Nanobody variants against an AraC-type sugar-binding domain

The target was an AraC-type arabinose-binding/dimerisation domain-containing protein from Amycolatopsis.

Target sequence: MRTTAHRHGPSETLPANIQEIAAAGDGAPGILWRLREEGRQLDANLVHLPAGERIGTHAEPDLDLLLVVVTGAGKLTTGDDTVDVGPGSLVWLAHGQARAIEAGPEGLSYLTVHRRRPGMRIGLR

Starting nanobody, numbered sequentially along the chain: QLQLVESGGGLVQAGGSMRLSCAASRNIYLDEVGWHRQAPGKQRELVAKIFLSSTYYADSVKGRFTISRDNTKNTVYLQMNSLKVEDTAVYYCAAEGLSSSDTYWGQGTQVTVSS

Here is the predicted structure of the unmutated complex.
């Protein structure tokens, strides 16, 4: 798989199946897929966390995020609240909201969607 | 915006060691950071990458190269041991954030391994 398989396949064409992309991964943490369409107004990233992997507390100061769990399960902490998440869990993460994510024993793959940070818009009417 | 500056390259004899540094203009703990290299006439290739607790190495460098980071200095390192003439290349640092589709590249540092 690792020697000939796609890792961040630019050949992956939309429409695509994100569950199939997540299933084809080699288990290493990281970004399995990114939206790369020219002219896009959104960014999207498919992230994999292997079993027990954790992203510690962080925030996006200027981005609201939708997060959807694709495969696996884990825990999401926002402020003082911790909730279990699994496939189909949909989470809103407001800009500036602190969050941490921990993968369960089977790992966790999730899609994030947020606005693309455009260049400064000066003088637009 | 993220700027990356590589350093530590130079001339080294085969069998020797060298450490490259990639200094970032901001905290890169949540970024996937990798070292790539490009030899003359060849395509740029991934050598190693680090994300959170996990690392990846190309087969050609496993056991000889080690990627690591120091989050207090916003710096990622590539320790290169048992260098071979085939390791001669320009080495580039690259970073990708969890919330972005952009890849940020450094300007590269030359590594030359002499026999």
């Amino acid at each position: 798989m690792r020697t000939t398989a796609h890792r961040h396949g630019p050949s992956e064409t939309l429409p695509a199946n994100i569950q199939e992309i997540a299933a084809a991964g080699d288990g290493a943490p990281g970004i399995l897929w990114r939206l790369r369409e020219e002219g896009r107004q959104l960014d999207a990233n498919l992230v994999h966390l292997p079993a027990g992997e954790r992203i510690g507390t962080h925030a996006e100061p200027d981005l609201d995020l939708l997060l959807v769990v694709v495969t696996g399960a884990g825990k999401l902490t926002t402020g003082d609240d911790t909730v279990d998440v699994g496939p189909g869990s949909l989470v809103w993460l407001a800009h500036g909201q602190a969050r941490a994510i921990e993968a369960g024993p089977e790992g966790l793959s999730y899609l994030t969607v947020h606005r693309r940070r455009p260049g400064m818009r000066i003088g637009l009417r | 915006q993220l700027q990356l500056v590589e350093s530590g390259g130079g001339l080294v004899q085969a069998g020797g060691s060298m450490r490259l540094s990639c200094a970032a203009s901001r905290n890169i703990y949540l970024d996937e950071v990798g070292w790539h290299r490009q030899a003359p006439g060849k395509q740029r290739e991934l050598v190693a990458k680090i994300f959170l607790s996990s690392t990846y190495y190309a087969d050609s460098v496993k056991g000889r190269f080690t990627i690591s980071r120091d989050n207090t200095k916003n710096t990622v390192y590539l320790q290169m041991n048992s260098l071979k003439v085939e390791d001669t290349a320009v080495y580039y640092c690259a970073a990708e954030g969890l919330s972005s589709s952009d890849t940020y590249w450094g300007q590269g540092t030359q590594v030359t391994v002499s026999s």

All structures and binding outcomes here are computational predictions, with no measurements behind them.

The first edit, L98F in CDR3, was predicted to weaken binding. The binder's Leu98 had rested against target Ile31 and Val47, with a backbone hydrogen bond to Asn45. Phenylalanine kept that bond and Val47 but traded Ile31 for Ile55, suggesting that the larger, rigid ring fitted this hydrophobic patch less well.

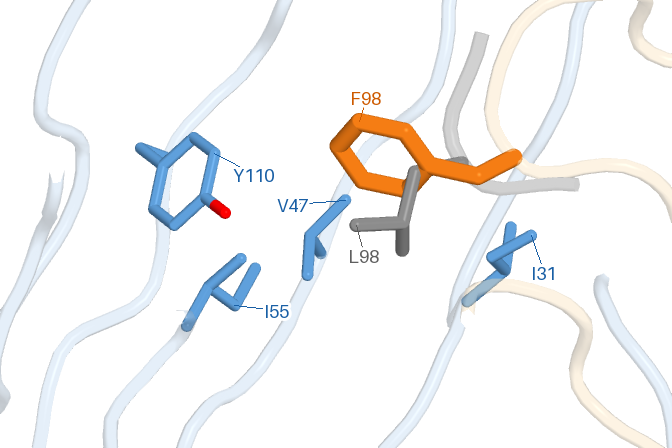
L98F with target Ile31, Val47, Ile55 and Tyr110, showing the old side chain in gray, the new one in orange and the target's residues in blue. Each close-up shows one of several predicted models, with close polar atoms joined by dashes; a bond that most other predictions lack is treated as absent in the text.

S53Y, in CDR2, was predicted to weaken binding sharply. The binder's Ser53 had hydrogen-bonded to target Glu53, and the tyrosine variant could not be placed reliably on the target. There may have been too little room for a ring.

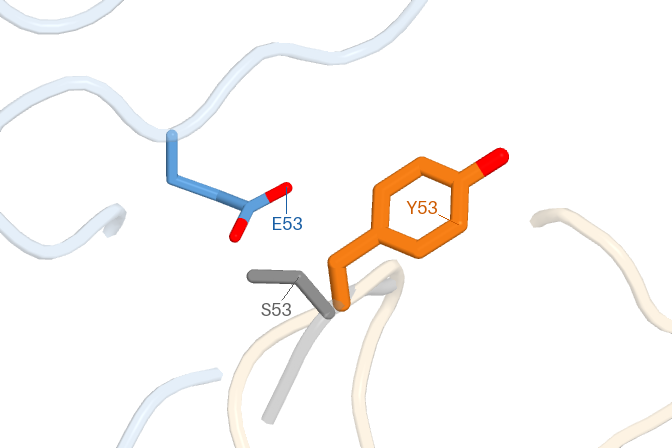
S53Y beside target Glu53.

With L98R, predicted binding weakened greatly, and no trustworthy binding mode emerged. A long, charged side chain was probably a poor substitute for leucine against target Ile31 and Val47.

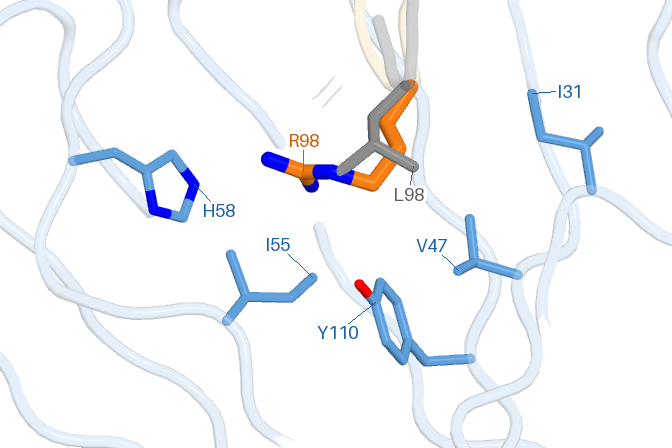
L98R with target Ile31, Val47, Ile55, His58 and Tyr110.

The CDR2 edit Y56F left predicted binding essentially unchanged, and the parent was retained. Neither ring touched the target consistently, so the hydroxyl apparently mattered little.

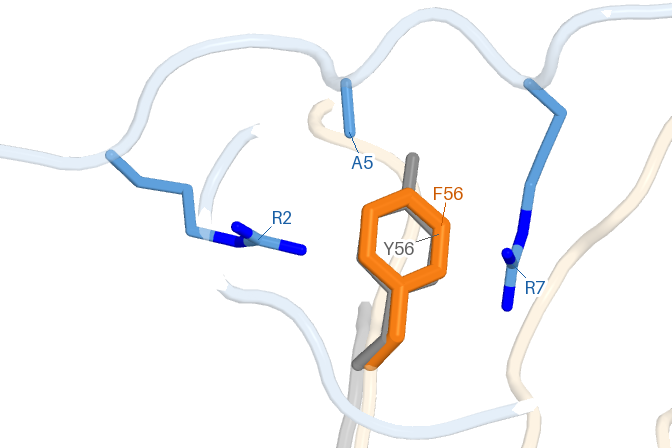
Y56F with target Arg2, Ala5 and Arg7.

S54V, in the same loop, was expected to weaken binding. Valine kept serine's contact with target Pro29 and reached Ala28. The binder's Leu30 and Ser99 gained packing too, but its Leu52 came away from target Glu53. The added contact may not have repaid the disturbance to CDR2.

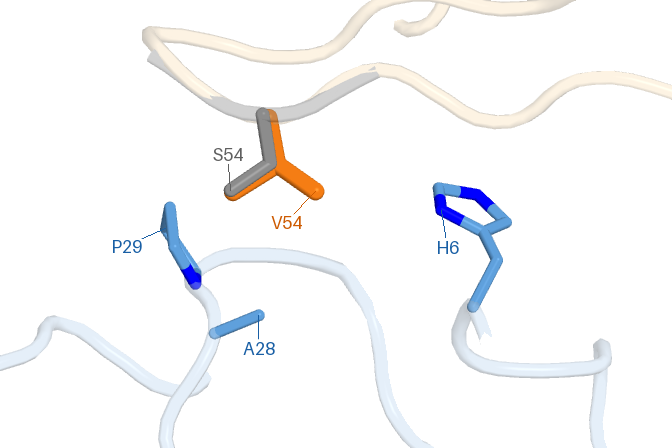
S54V with target His6, Ala28 and Pro29, the old binder superimposed on the new pose.

For S100K in CDR3, the prediction was much weaker binding. The binder's Ser100 had made a backbone hydrogen bond to target Arg34, whereas the variant found no dependable position. Repulsion between lysine and that arginine was a plausible cause.

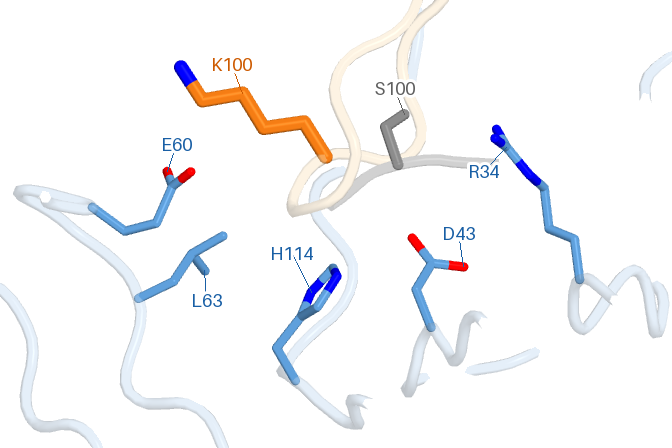
S100K among target Arg34, Asp43, Glu60, Leu63 and His114.

Together, F51V and S54I were predicted to weaken binding severely. In the parent's CDR2, Phe51 had covered target Pro29 and Gly30, with Ser54 also against the proline. The variant's placement was uncertain, and losing the ring, enlarging the serine or both could have been responsible.

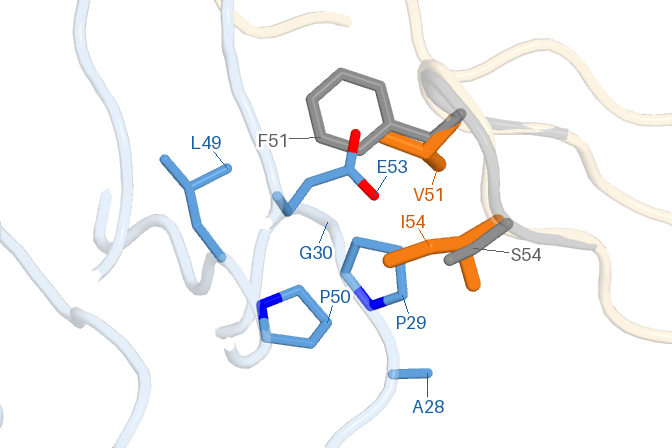
F51V and S54I, overlaid on the parent's pose, with target Ala28, Pro29, Gly30, Leu49, Pro50 and Glu53.

S54D weakened modelled binding. Aspartate still touched target Pro29, but its charge may have been unwelcome near target Glu53. Elsewhere, the binder's Leu30 and Ser101 gained packing, while its Arg26 came close to the similarly charged target Arg117.

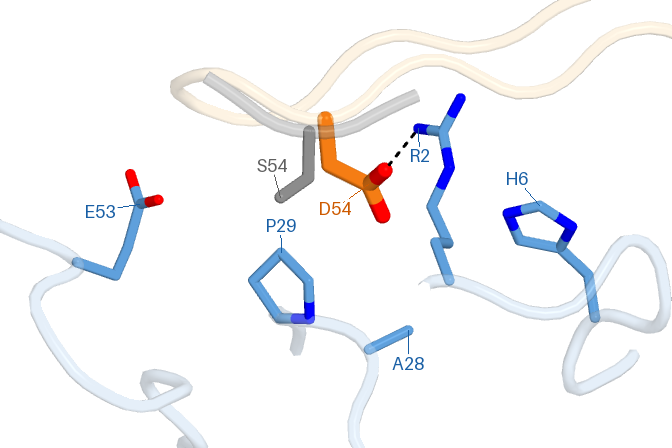
S54D with target Arg2, His6, Ala28, Pro29 and Glu53.

The CDR3 pair S101I and D102Y was predicted to weaken binding substantially. The binder's Ser101 had only grazed target Arg34, Arg40 and Asp43, and its Asp102 had brushed target Arg40 and Arg116. The variant gave no reliable complex. Bulkier, less polar residues may have suited this charged surface poorly, though the two effects could not be separated.

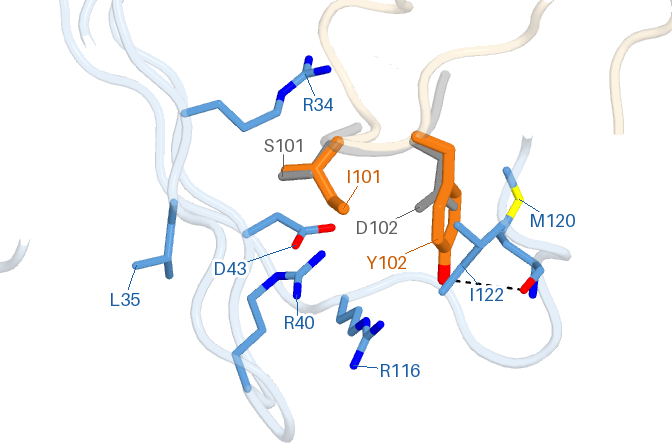
S101I and D102Y with target Arg34, Arg40, Asp43, Arg116 and Met120.

Combining F51M with S100W weakened predicted binding. Methionine preserved the contacts with target Pro29 and Gly30, but tryptophan lost the backbone hydrogen bond to target Arg34 and merely skimmed Asn45, Glu60, His114 and Arg117. The whole binder shifted, and neither edit could be blamed alone.

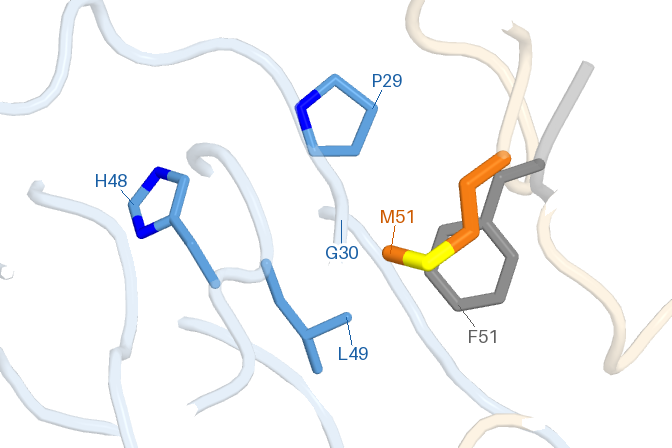
F51M with target Pro29, Gly30, His48 and Leu49.

G97S and S100E, both in CDR3, were predicted to strengthen binding greatly, and this variant became the parent. Both positions kept their backbone hydrogen bonds to target Arg34. The binder's Glu32 gained a hydrogen bond to the backbone of target Ile31, while its Leu98 lost contact with target Val47. Glutamate may have complemented the arginine's charge, consistent with the lysine result, although it formed no salt bridge. Serine may also have steadied the loop, so the credit belonged to the pair.

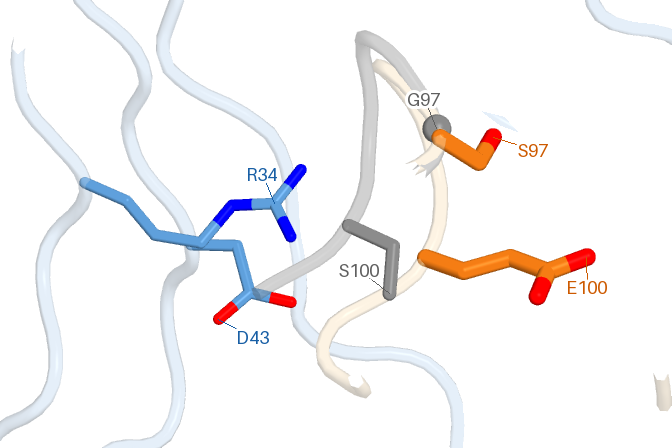
G97S and S100E with target Arg34 and Asp43.

S53M with S54W weakened computed binding markedly. In the new parent, both serines hydrogen-bonded to target Glu53 through backbone and side chain. Methionine only leaned on that glutamate, and tryptophan kept just the packing against target Pro29 and Pro50. The binder shifted, bringing its Tyr29 onto target Ile55 and Gly56 but losing contacts made by its Lys49, Phe51 and Tyr56. The added bulk seemed to have broken up a close polar fit.

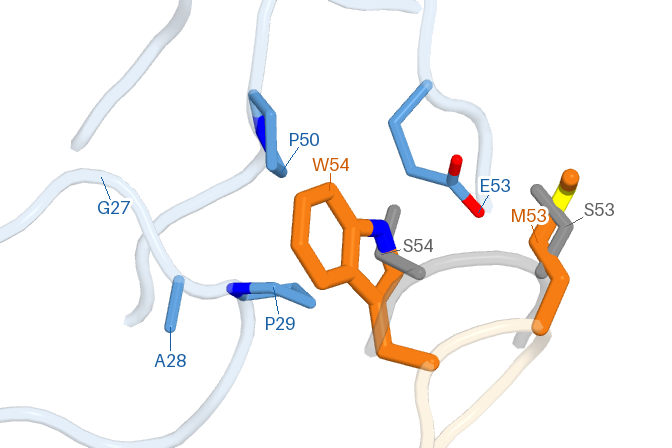
S53M and S54W with target Gly27, Ala28, Pro29, Pro50 and Glu53.

In CDR1, E32T was predicted to strengthen binding and was carried forward. Threonine retained the hydrogen bond to the backbone of target Ile31 and added packing against Gly30. The binder's Lys49 now reached target Ala28 and the Ile31 backbone, and its Phe51 reached target Ile55. The shorter side chain probably let its neighbours settle closer.

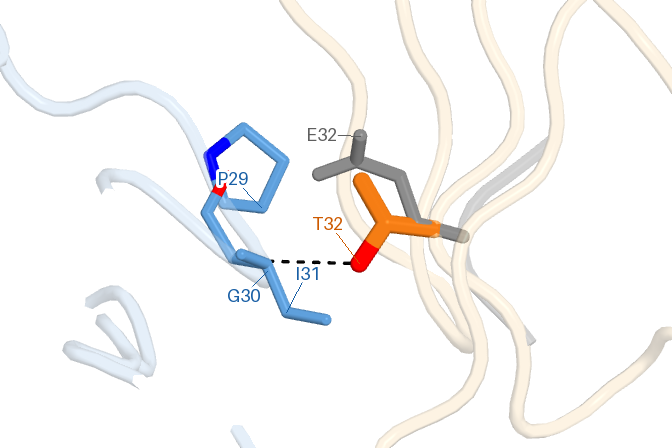
E32T with target Pro29, Gly30 and Ile31.

L98V strengthened predicted binding and also joined the parent. Leucine, back in contact with target Val47 as well as Ile31, had made a backbone hydrogen bond to Asn45. Valine instead lay against target Asn45 and made a backbone hydrogen bond to His114. Alongside the phenylalanine and arginine results, this suggested that a compact side chain let CDR3 seat better.

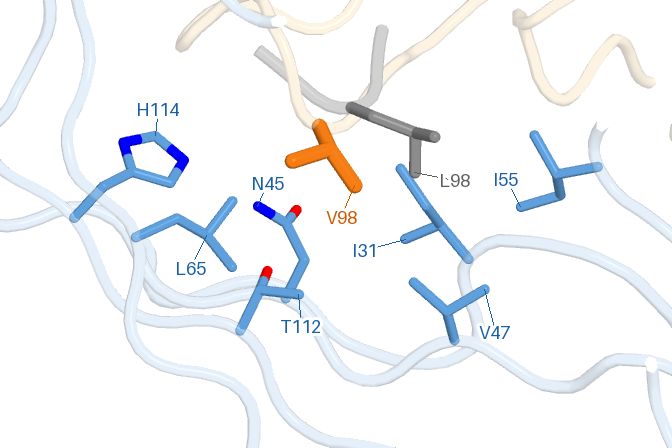
L98V with target Ile31, Asn45, Val47, Ile55, Leu65, Thr112 and His114.

S101W was expected to weaken binding considerably. The parent's Ser101 had hydrogen-bonded to target Asp43 and made a backbone bond to Arg34. Tryptophan kept the latter and spread over target Arg36, Arg40 and Asp43, but gave up the bond to the aspartate. The binder's Lys49, Glu96 and Val98 also lost contacts, as though accommodating the indole had loosened the wider interface.

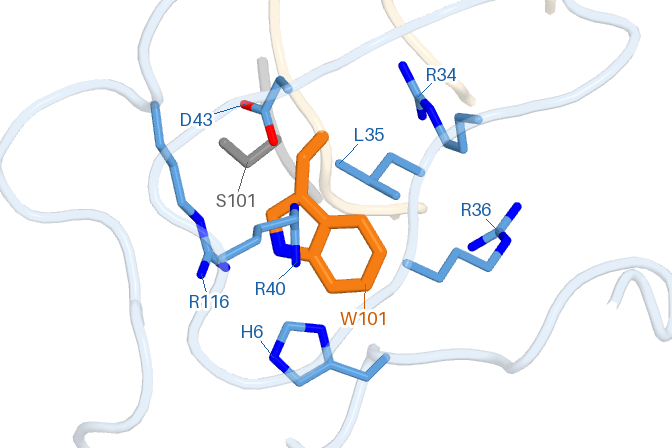
S101W with target Arg34, Arg36, Arg40, Asp43 and Arg116.

S53G made little difference to predicted binding and was not adopted. Glycine lost the side-chain hydrogen bond to target Glu53 but kept the backbone one, and the binder's Tyr56 picked up target Asp26. Small size appeared to matter more here than the hydroxyl.

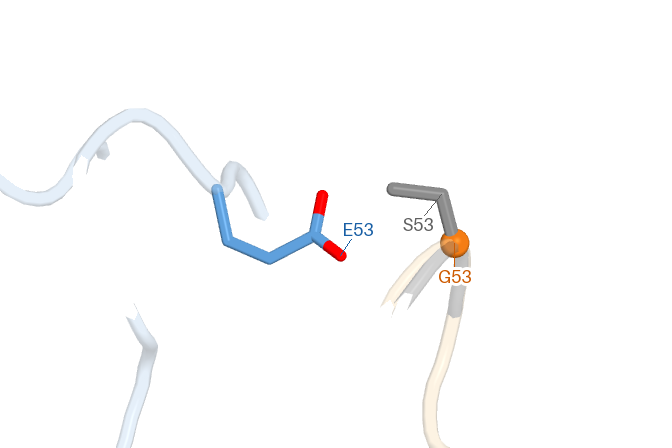
S53G beside target Glu53.

With S54N, binding was predicted to weaken sharply. Asparagine still touched target Pro29 and Pro50 and hydrogen-bonded to Glu53, but the backbone bond to that glutamate disappeared, as did the one between binder Ser101 and target Arg34. Even a modestly larger polar residue seemed to upset the loop's geometry.

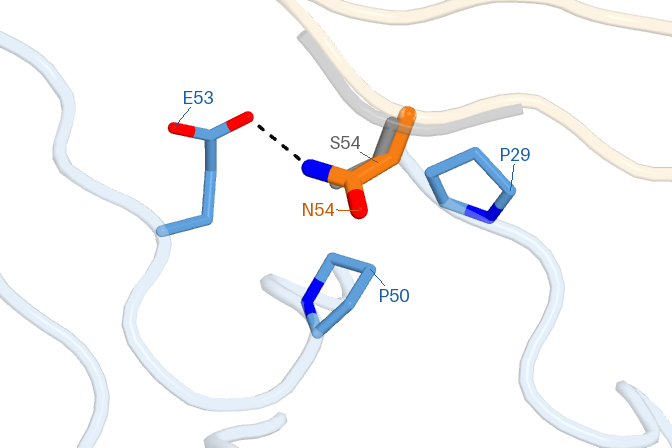
S54N with target Pro29, Pro50 and Glu53.

The best design overall carried E32T, G97S, L98V and S100E. Its interface was modelled with confidence, and it was predicted to bind much more strongly than the starting nanobody.

Final sequence: QLQLVESGGGLVQAGGSMRLSCAASRNIYLDTVGWHRQAPGKQRELVAKIFLSSTYYADSVKGRFTISRDNTKNTVYLQMNSLKVEDTAVYYCAAESVSESDTYWGQGTQVTVSS

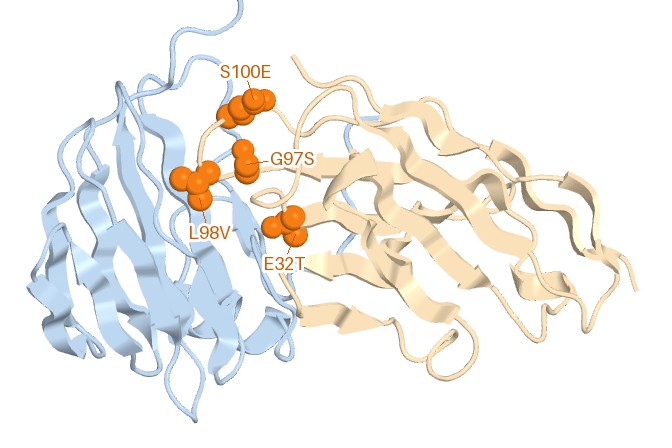
The final complex, with the target in pale blue, the binder in pale orange and side chains that differ from the start as orange spheres.

The predictions favored a close fit rich in backbone hydrogen bonds. The binder's Thr32, Lys49 and Phe51 held the target stretch from Ala28 to Ile31, with a short polar residue preferred to glutamate at 32. Beside target Glu53, binder position 53 accepted serine or glycine, while serine at 54 outranked every replacement tried.

In CDR3, the favored arrangement paired the binder's acidic Glu96 with target Arg34 and Arg36, and its positions 97 and 100 to 102 made backbone bonds to target Arg34. Ser97 and Glu100 were favored together, as were a compact valine at 98 and a serine at 101 able to reach target Asp43. The things to avoid were positive charge at binder positions 98 and 100 and added bulk at 53, 54, 98 and 101, even where a larger side chain touched more of the target.